# Fitting a minibinder to an ankyrin repeat surface

The binding site on this ankyrin repeat protein from Bacillota mixes acidic and basic side chains with exposed aromatic rings and polar loops. A binder has to cover the nonpolar patches while giving charged and polar groups partners that make up for the water they lose.

Target sequence: MPTKKADIYTLAKFGDLGAFKESFKIENINDKSESGSGLLHYAISGLKFDIAMFLIENGIDVNITNEVGQTALHYICNYPNIDVAKCILKHGGDINIRDKYYNNALWTAVFNCKGRYYDMVELFMEYSPDVETKNNAGRSPLDFAIQVGNEKLIKMLRKKE

Starting minibinder, 81 residues: MKELVRLLKELRNVYRTIRDDAMYLQGGYDEKGPEYAKRVAQIKKAGKKAKKLKAQIIKMLEGIELTDDERESFNRILYSD

This is the structural model for those sequences.
């Protein structure tokens, strides 16, 4: 038997926008689940990008971190949608917040680029990201691009503004 | 109820292990190193354990009448990101 009442975080991850709106309360928009994640984390990881956009447009704190220090910008690099990423950034998403391994969202975008998916890196470079600070493994985003020999990434990360 | 709570706590710990290992794998450490291989193996094992625990918990919940608050709390663990 399915549960009679799904909680708001389950609806953010698995529900549709209509069902989400029926249970959503604006005064709780910045609350975290018992697992320590915010609504935007659930929406992005569930690929519910219409819910993600709704939350951002209704004033969610786009810089909420989960238990491991990851923001929505870290998540959107693993569950990509360029329009949601643009929306997060336009609403004050801080690209330089460090997770538990001292990685910013740029690191995650560069790591996931795989020699093909440059659009997120290109977008992030417009927001003056930190390309050189080393994470806990001793690697910066620039160090990783050099290590893998990706000339296009190296040029992008060395772009002056 | 004691057994259900124990299984839920165990599932939460398994999810935390998966999350921590996944973050390590994204951290740029030596992919050929023994620590990387250990974390990959641990994620696979934890994933199988999580699947079994989730099935057990769902089966137990089908046999129990819960308050709305209890069901909401348990669902947050079951469907953690």
């Amino acid at each position: 038997m399915p549960t009679k009442k799904a909680d708001i975080y389950t609806l953010a991850k698995f529900g549709d926008l209509g069902a989400f709106k029926e249970s959503f309360k604006i005064e709780n928009i910045n609350d975290k689940s018992e697992s320590g994640s915010g609504l935007l984390h659930y929406a992005i990881s569930g690929l519910k990008f219409d819910i993600a956009m709704f939350l951002i447009e209704n004033g969610i704190d786009v810089n909420i971190t989960n238990e491991v220090g990851q923001t929505a910008l870290h998540y959107i690099c693993n569950y990509p949608n360029i329009d949601v990423a643009k929306c997060i950034l336009k609403h004050g998403g801080d690209i330089n917040i460090r997770d538990k391994y001292y990685n910013n969202a740029l690191w995650t975008a560069v790591f996931n680029c795989k020699g093909r998916y440059y659009d997120m890196v290109e977008l992030f470079m417009e927001y003056s990201p930190d390309v050189e600070t080393k994470n806990n493994a001793g690697r910066s985003p620039l160090d990783f691009a050099i290590q893998v020999g990706n000339e296009k990434l190296i040029k992008m990360l060395r772009k002056k503004e | 109820m004691k057994e259900l709570v124990r299984l839920l706590k165990e599932l939460r710990n398994v999810y935390r292990t998966i999350r921590d290992d996944a973050m390590y794998l994204q951290g740029g450490y030596d992919e050929k190193g023994p620590e990387y291989a250990k974390r990959v193996a641990q994620i696979k094992k934890a994933g199988k354990k999580a699947k079994k625990l989730k099935a057990q918990i769902i089966k137990m919940l089908e046999g129990i009448e819960l308050t709305d608050d209890e069901r909401e709390s348990f669902n947050r663990i079951l469907y953690s990101d």

Every effect on binding described here comes from a computed assessment of a modelled structure, with neither structures nor outcomes measured in the laboratory. Each variant is made from the current lead, the best design up to that point, and is compared with it.

## Helix 1 and the loop that follows

The first variant, R to H at position 19, is predicted to destabilize the complex. In the starting design, this helix 1 arginine forms a salt bridge with target E67 and rests against target V68. The variant cannot be placed reliably on the target, so its contacts are unknown. Histidine is shorter and mostly uncharged, and probably cannot maintain the ion pair. R19 stays.

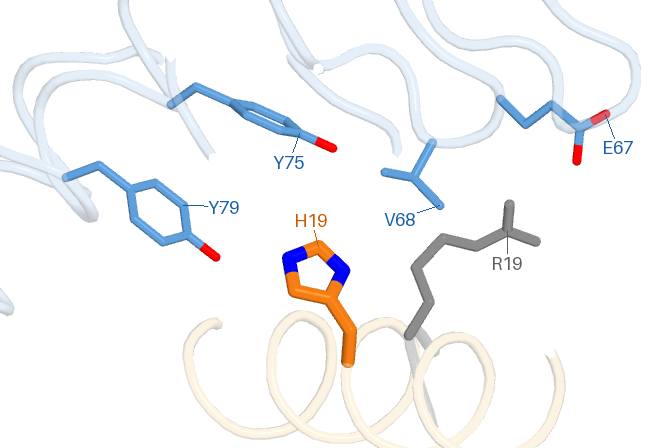
R to H at position 19, with the old side chain in gray, the new one in orange, and target E67, V68, Y75 and Y79 in blue. The close-ups each come from a single predicted structure, whose polar contacts are dashed; the text counts only contacts that most of the models share.

With G to Y at position 27, the modelled interface deteriorates. Binder G27 lies in the loop after helix 1 and makes a backbone hydrogen bond to target N135. The tyrosine's placement is uncertain, but glycine fits tight spaces and allows unusual backbone angles, so a large ring may crowd or distort this turn. Glycine is retained.

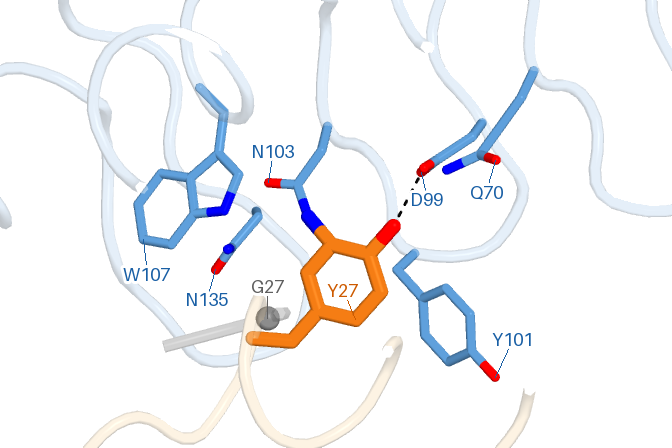
G to Y at position 27, near target Y101, N103, W107 and N135.

Combining M to D at position 23 with R to Q at position 71 is predicted to destabilize the complex, and neither is kept. Binder M23, on helix 1, nestles among target V68, Q70, D99, K100 and Y101, while R71 on helix 3 touches target T3. No dependable bound structure emerges. Burying a carboxylate beside target D99 is a plausible cost, although the two replacements are not tested separately.

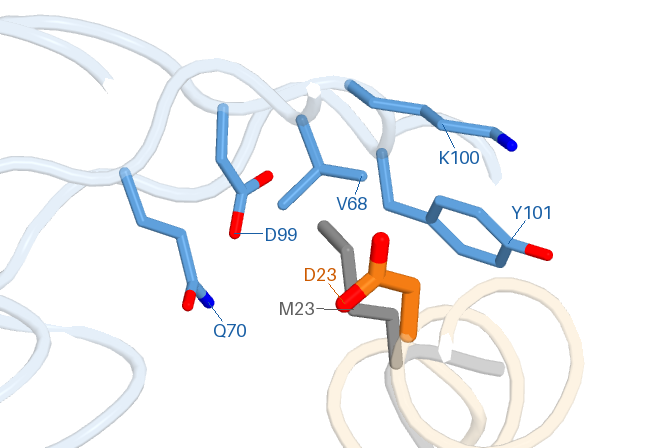
M to D at position 23, overlaid on the current lead's pose, with target V68, Q70, D99, K100 and Y101.

The next variant carries M to I at position 23 and R to E at position 76, and its modelled interface deteriorates. Isoleucine remains hydrophobic, but its branched shape may fit poorly where flexible methionine lies. On helix 3, binder R76 forms a salt bridge with target E34 and also contacts target Y9 and S33, so glutamate could introduce repulsion. With the variant's geometry unresolved, either replacement could be responsible, and both are dropped.

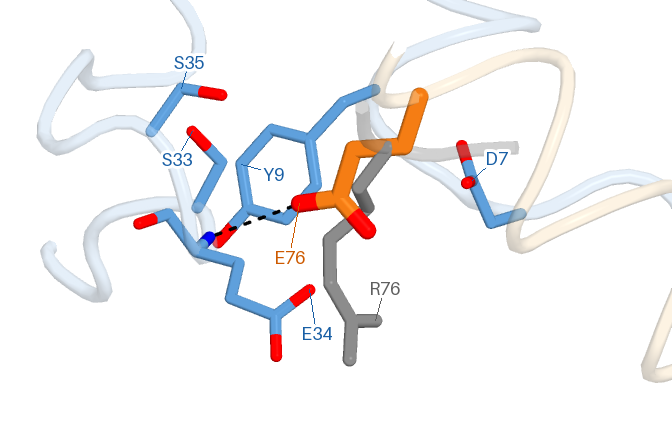
R to E at position 76, with target D7, Y9, S33, E34 and S35.

## Helix 3 and the C-terminal tail

R to M at position 39, together with D to E at position 81, is predicted to destabilize the complex. Binder R39, on helix 2, only grazes target Y101. The terminal D81 lies against target Y42 and Y75 and hydrogen bonds to the latter. Glutamate keeps the charge but may overshoot that partner, a tentative explanation given the paired replacements and the lack of a trustworthy pose. The starting design remains the current lead.

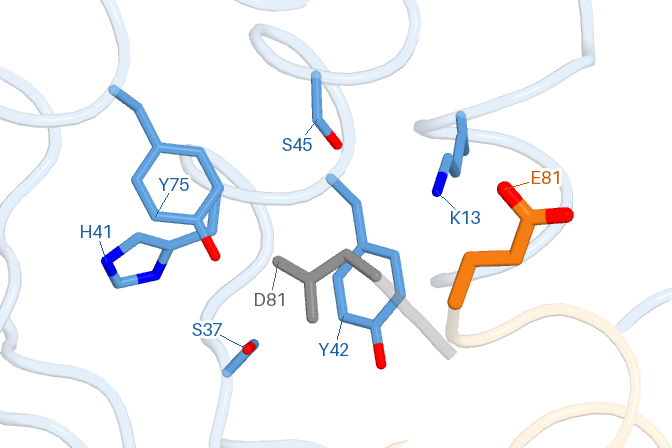
D to E at position 81, overlaid on the current lead's pose, near target S37, H41, Y42 and Y75.

When E to G at position 72 accompanies N to K at position 75, the modelled interface improves. Binder E72 presses a negative charge against target D7, whereas glycine hardly reaches it. Binder N75 has only marginal contacts, and the lysine leans on target F14. Elsewhere, binder D20 gains a hydrogen bond to target Y101 and binder G28 a backbone hydrogen bond to target R139, while a few contacts fade, including the bond from binder S80 to target S35. Relief of charge repulsion is a reasonable explanation, though neither replacement is isolated. Both enter the current lead.

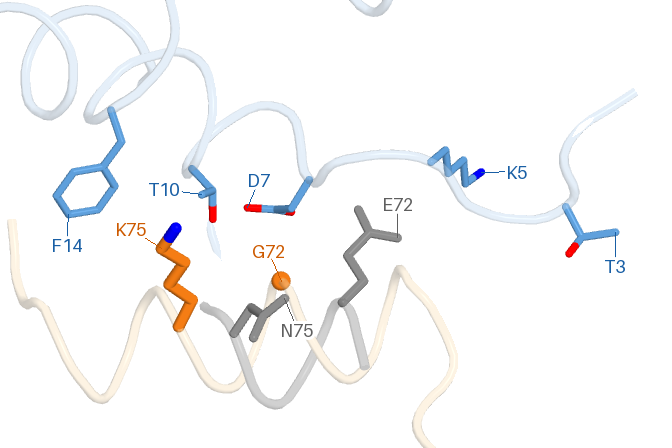
E to G at position 72 and N to K at position 75, with target T3, K5, D7, T10 and F14.

R to S at position 76 plus S to P at position 80 is predicted to stabilize the complex. In the current lead, R76 forms salt bridges with target D7 and E34, which serine exchanges for a backbone hydrogen bond to target S35. Proline preserves the backbone hydrogen bond from position 80 to target K13, and binder D81 gains packing against target H41 and Y75. Perhaps a smaller side chain and a stiffer tail together seat the terminus better. Exposed salt bridges often contribute little, because water competes for both charges. The pair is carried forward.

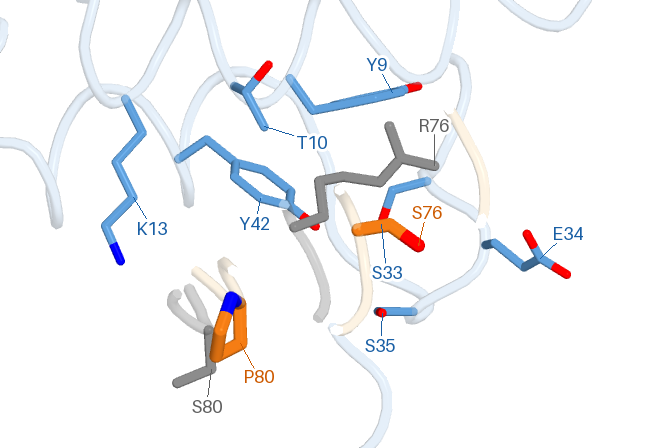
R to S at position 76 and S to P at position 80, near target Y9, K13, E34, S35 and Y42.

S to F at position 73 leaves the modelled interface about as good as before. The binder's serine scarcely contacts target E34, while phenylalanine lies against it. A nonpolar ring offers a carboxylate little, which may explain why the added contact brings no benefit. The current lead keeps serine.

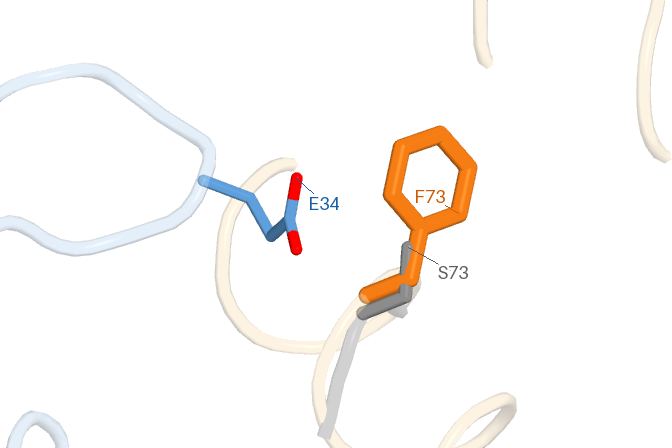
S to F at position 73, beside target E34.

## Around target Y101 and the tail's binding site

Making Y to F at position 29 and D to E at position 69 has little effect on predicted stability. Either ring at binder loop position 29 sits against target Y101, N136 and A137, suggesting that the hydroxyl is dispensable. On helix 3, the acidic side chain at position 69 shifts its contact from target T3 to K4. Neither replacement is adopted.

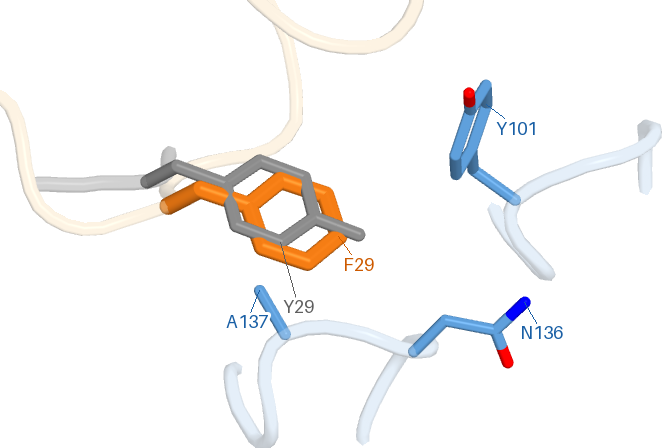
Y to F at position 29, with target Y101, N136 and A137.

After D to Q at position 20, the modelled interface deteriorates sharply. Binder D20, on helix 1, forms a salt bridge with target K100 and both touches and hydrogen bonds to target Y101. The model cannot settle the variant on the target. Glutamine can still form hydrogen bonds, but it is longer and neutral, which suggests that charge, reach or both matter here. D20 stays.

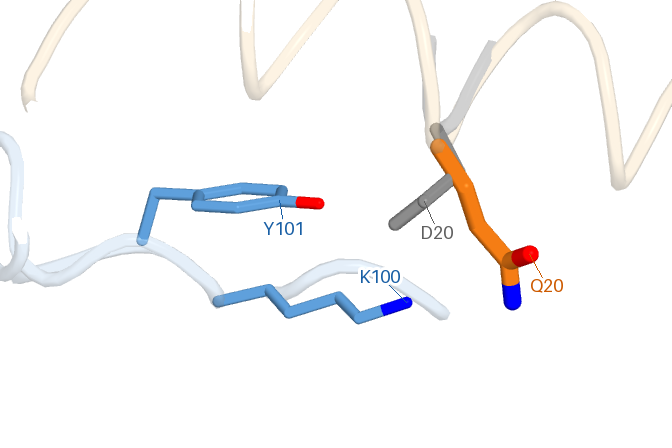
D to Q at position 20, overlaid on the current lead's pose, with target K100 and Y101.

D to F at position 81 is predicted to destabilize the complex greatly. In the current lead, the aspartate hydrogen bonds to target S37 and Y75 and fits against target H41 and Y42. Where phenylalanine would sit is unclear. Despite the aromatic neighbours, this site appears to need a compact acceptor for its hydroxyl groups, and aspartate is retained.

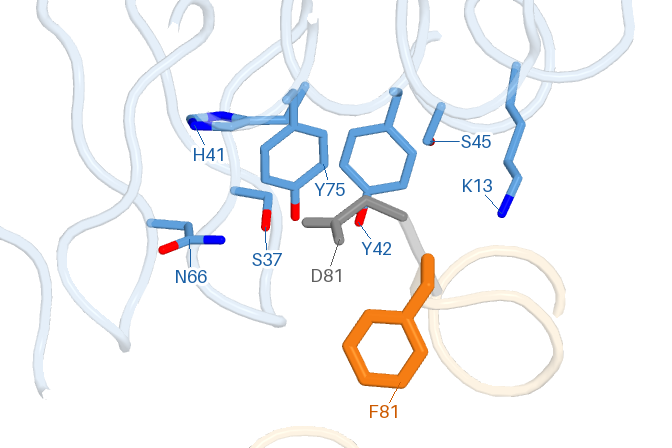
D to F at position 81, overlaid on the current lead's pose, near target S37, H41, Y42 and Y75.

With Y to A at position 29 and Y to L at position 79, the modelled interface deteriorates severely. Binder Y29 covers target Y101, N136 and A137, while binder Y79 in the tail covers target T10 and F14. The variant has no reliable bound arrangement. Losing broad rings at both ends of the interface probably removes useful packing, but the cost cannot be divided between them. Both tyrosines remain.

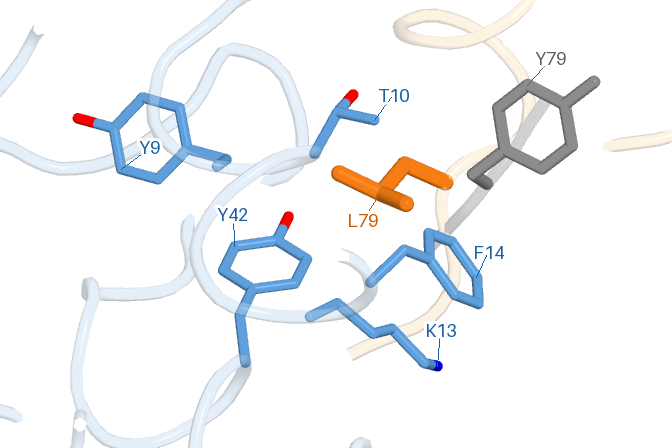
Y to L at binder position 79, with target Y9, T10, K13, F14 and Y42.

The replacement D to Y at position 20 is predicted to destabilize the complex strongly, and it is set aside. Tyrosine cannot reproduce the salt bridge with target K100, and the model is too uncertain to show whether it meets target Y101. Glutamine and tyrosine are both larger than aspartate and uncharged, supporting the inference that a short acid suits this position.

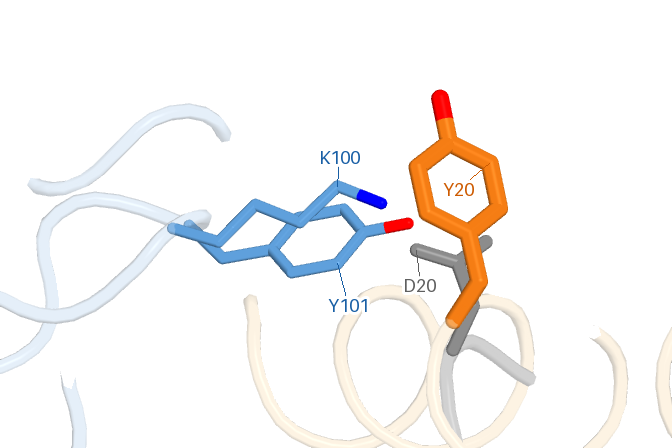
D to Y at position 20, overlaid on the current lead's pose, with target K100 and Y101.

## Helix 3 and the target's N-terminal segment

With D to K at position 69, the modelled interface improves. The binder's aspartate touches target T3, whereas lysine finds no lasting partner. Farther away, binder M23 gains packing against target K100 and binder S76 adds a hydrogen bond to target S35, while binder K75 loses packing against target T10. The local contacts do not explain the gain, which may be indirect. K69 joins the current lead.

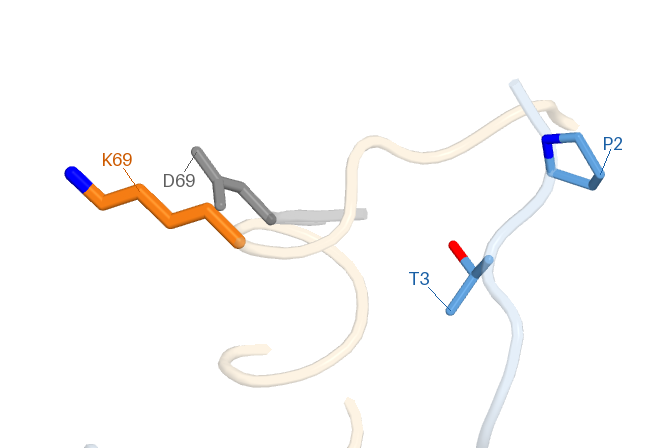
D to K at position 69, with target P2 and T3.

K to N at position 75 is predicted to stabilize the complex. By now the binder's lysine only brushes target A6, D7 and T10, and the restored asparagine hydrogen bonds to D7. Binder R71 also gains contact with target K5, and binder Y79 with target P2. Asparagine lacks this hydrogen bond in the starting design, so its value seems to depend on its surroundings, possibly including the removal of binder E72 from beside target D7. N75 is kept.

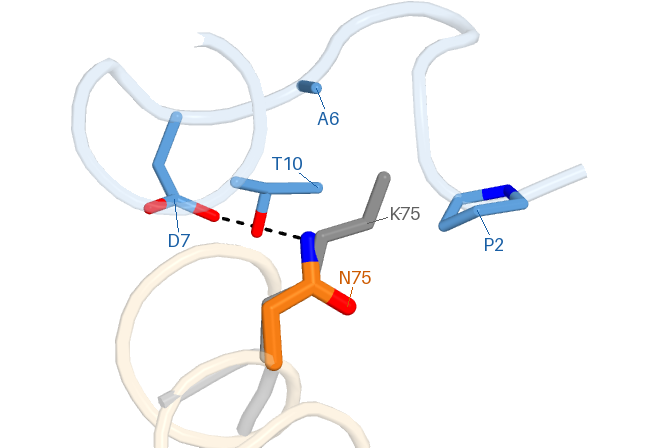
K to N at position 75, with target P2, A6, D7 and T10.

## The whole interface

The best design overall has this sequence: MKELVRLLKELRNVYRTIRDDAMYLQGGYDEKGPEYAKRVAQIKKAGKKAKKLKAQIIKMLEGIELTDKERGSFNSILYPD

It differs from the start by D to K at position 69, E to G at position 72, R to S at position 76 and S to P at position 80. Its interface is modelled with confidence and is predicted to be far more favorable than the starting one.

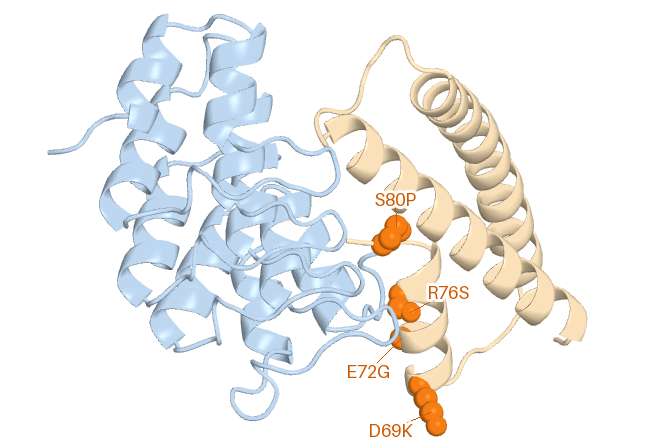
The final complex, with the target in pale blue, the binder in pale orange and the side chains that differ from the start as orange spheres.

On helix 1 and its loop, the predictions favor arginine at binder position 19, a short acid at 20 facing target K100 and Y101, and glycine at 27. Paired replacements suggest, less firmly, methionine at 23 and aromatic rings at 29 and, in the tail, 79. Binder R16 pairs with target E67 and binder Q26 hydrogen bonds to target N78 and W107, although no variant tests them.

Along helix 3 and the tail, the favored combination is lysine at 69, glycine at 72, asparagine at 75, serine at 76 and proline at 80, ending in an aspartate that meets the hydroxyls of target S37 and Y75. The predictions argue against bulky rings at 20, 27 and 81, and more tentatively against acids facing target D7, E34 or D99.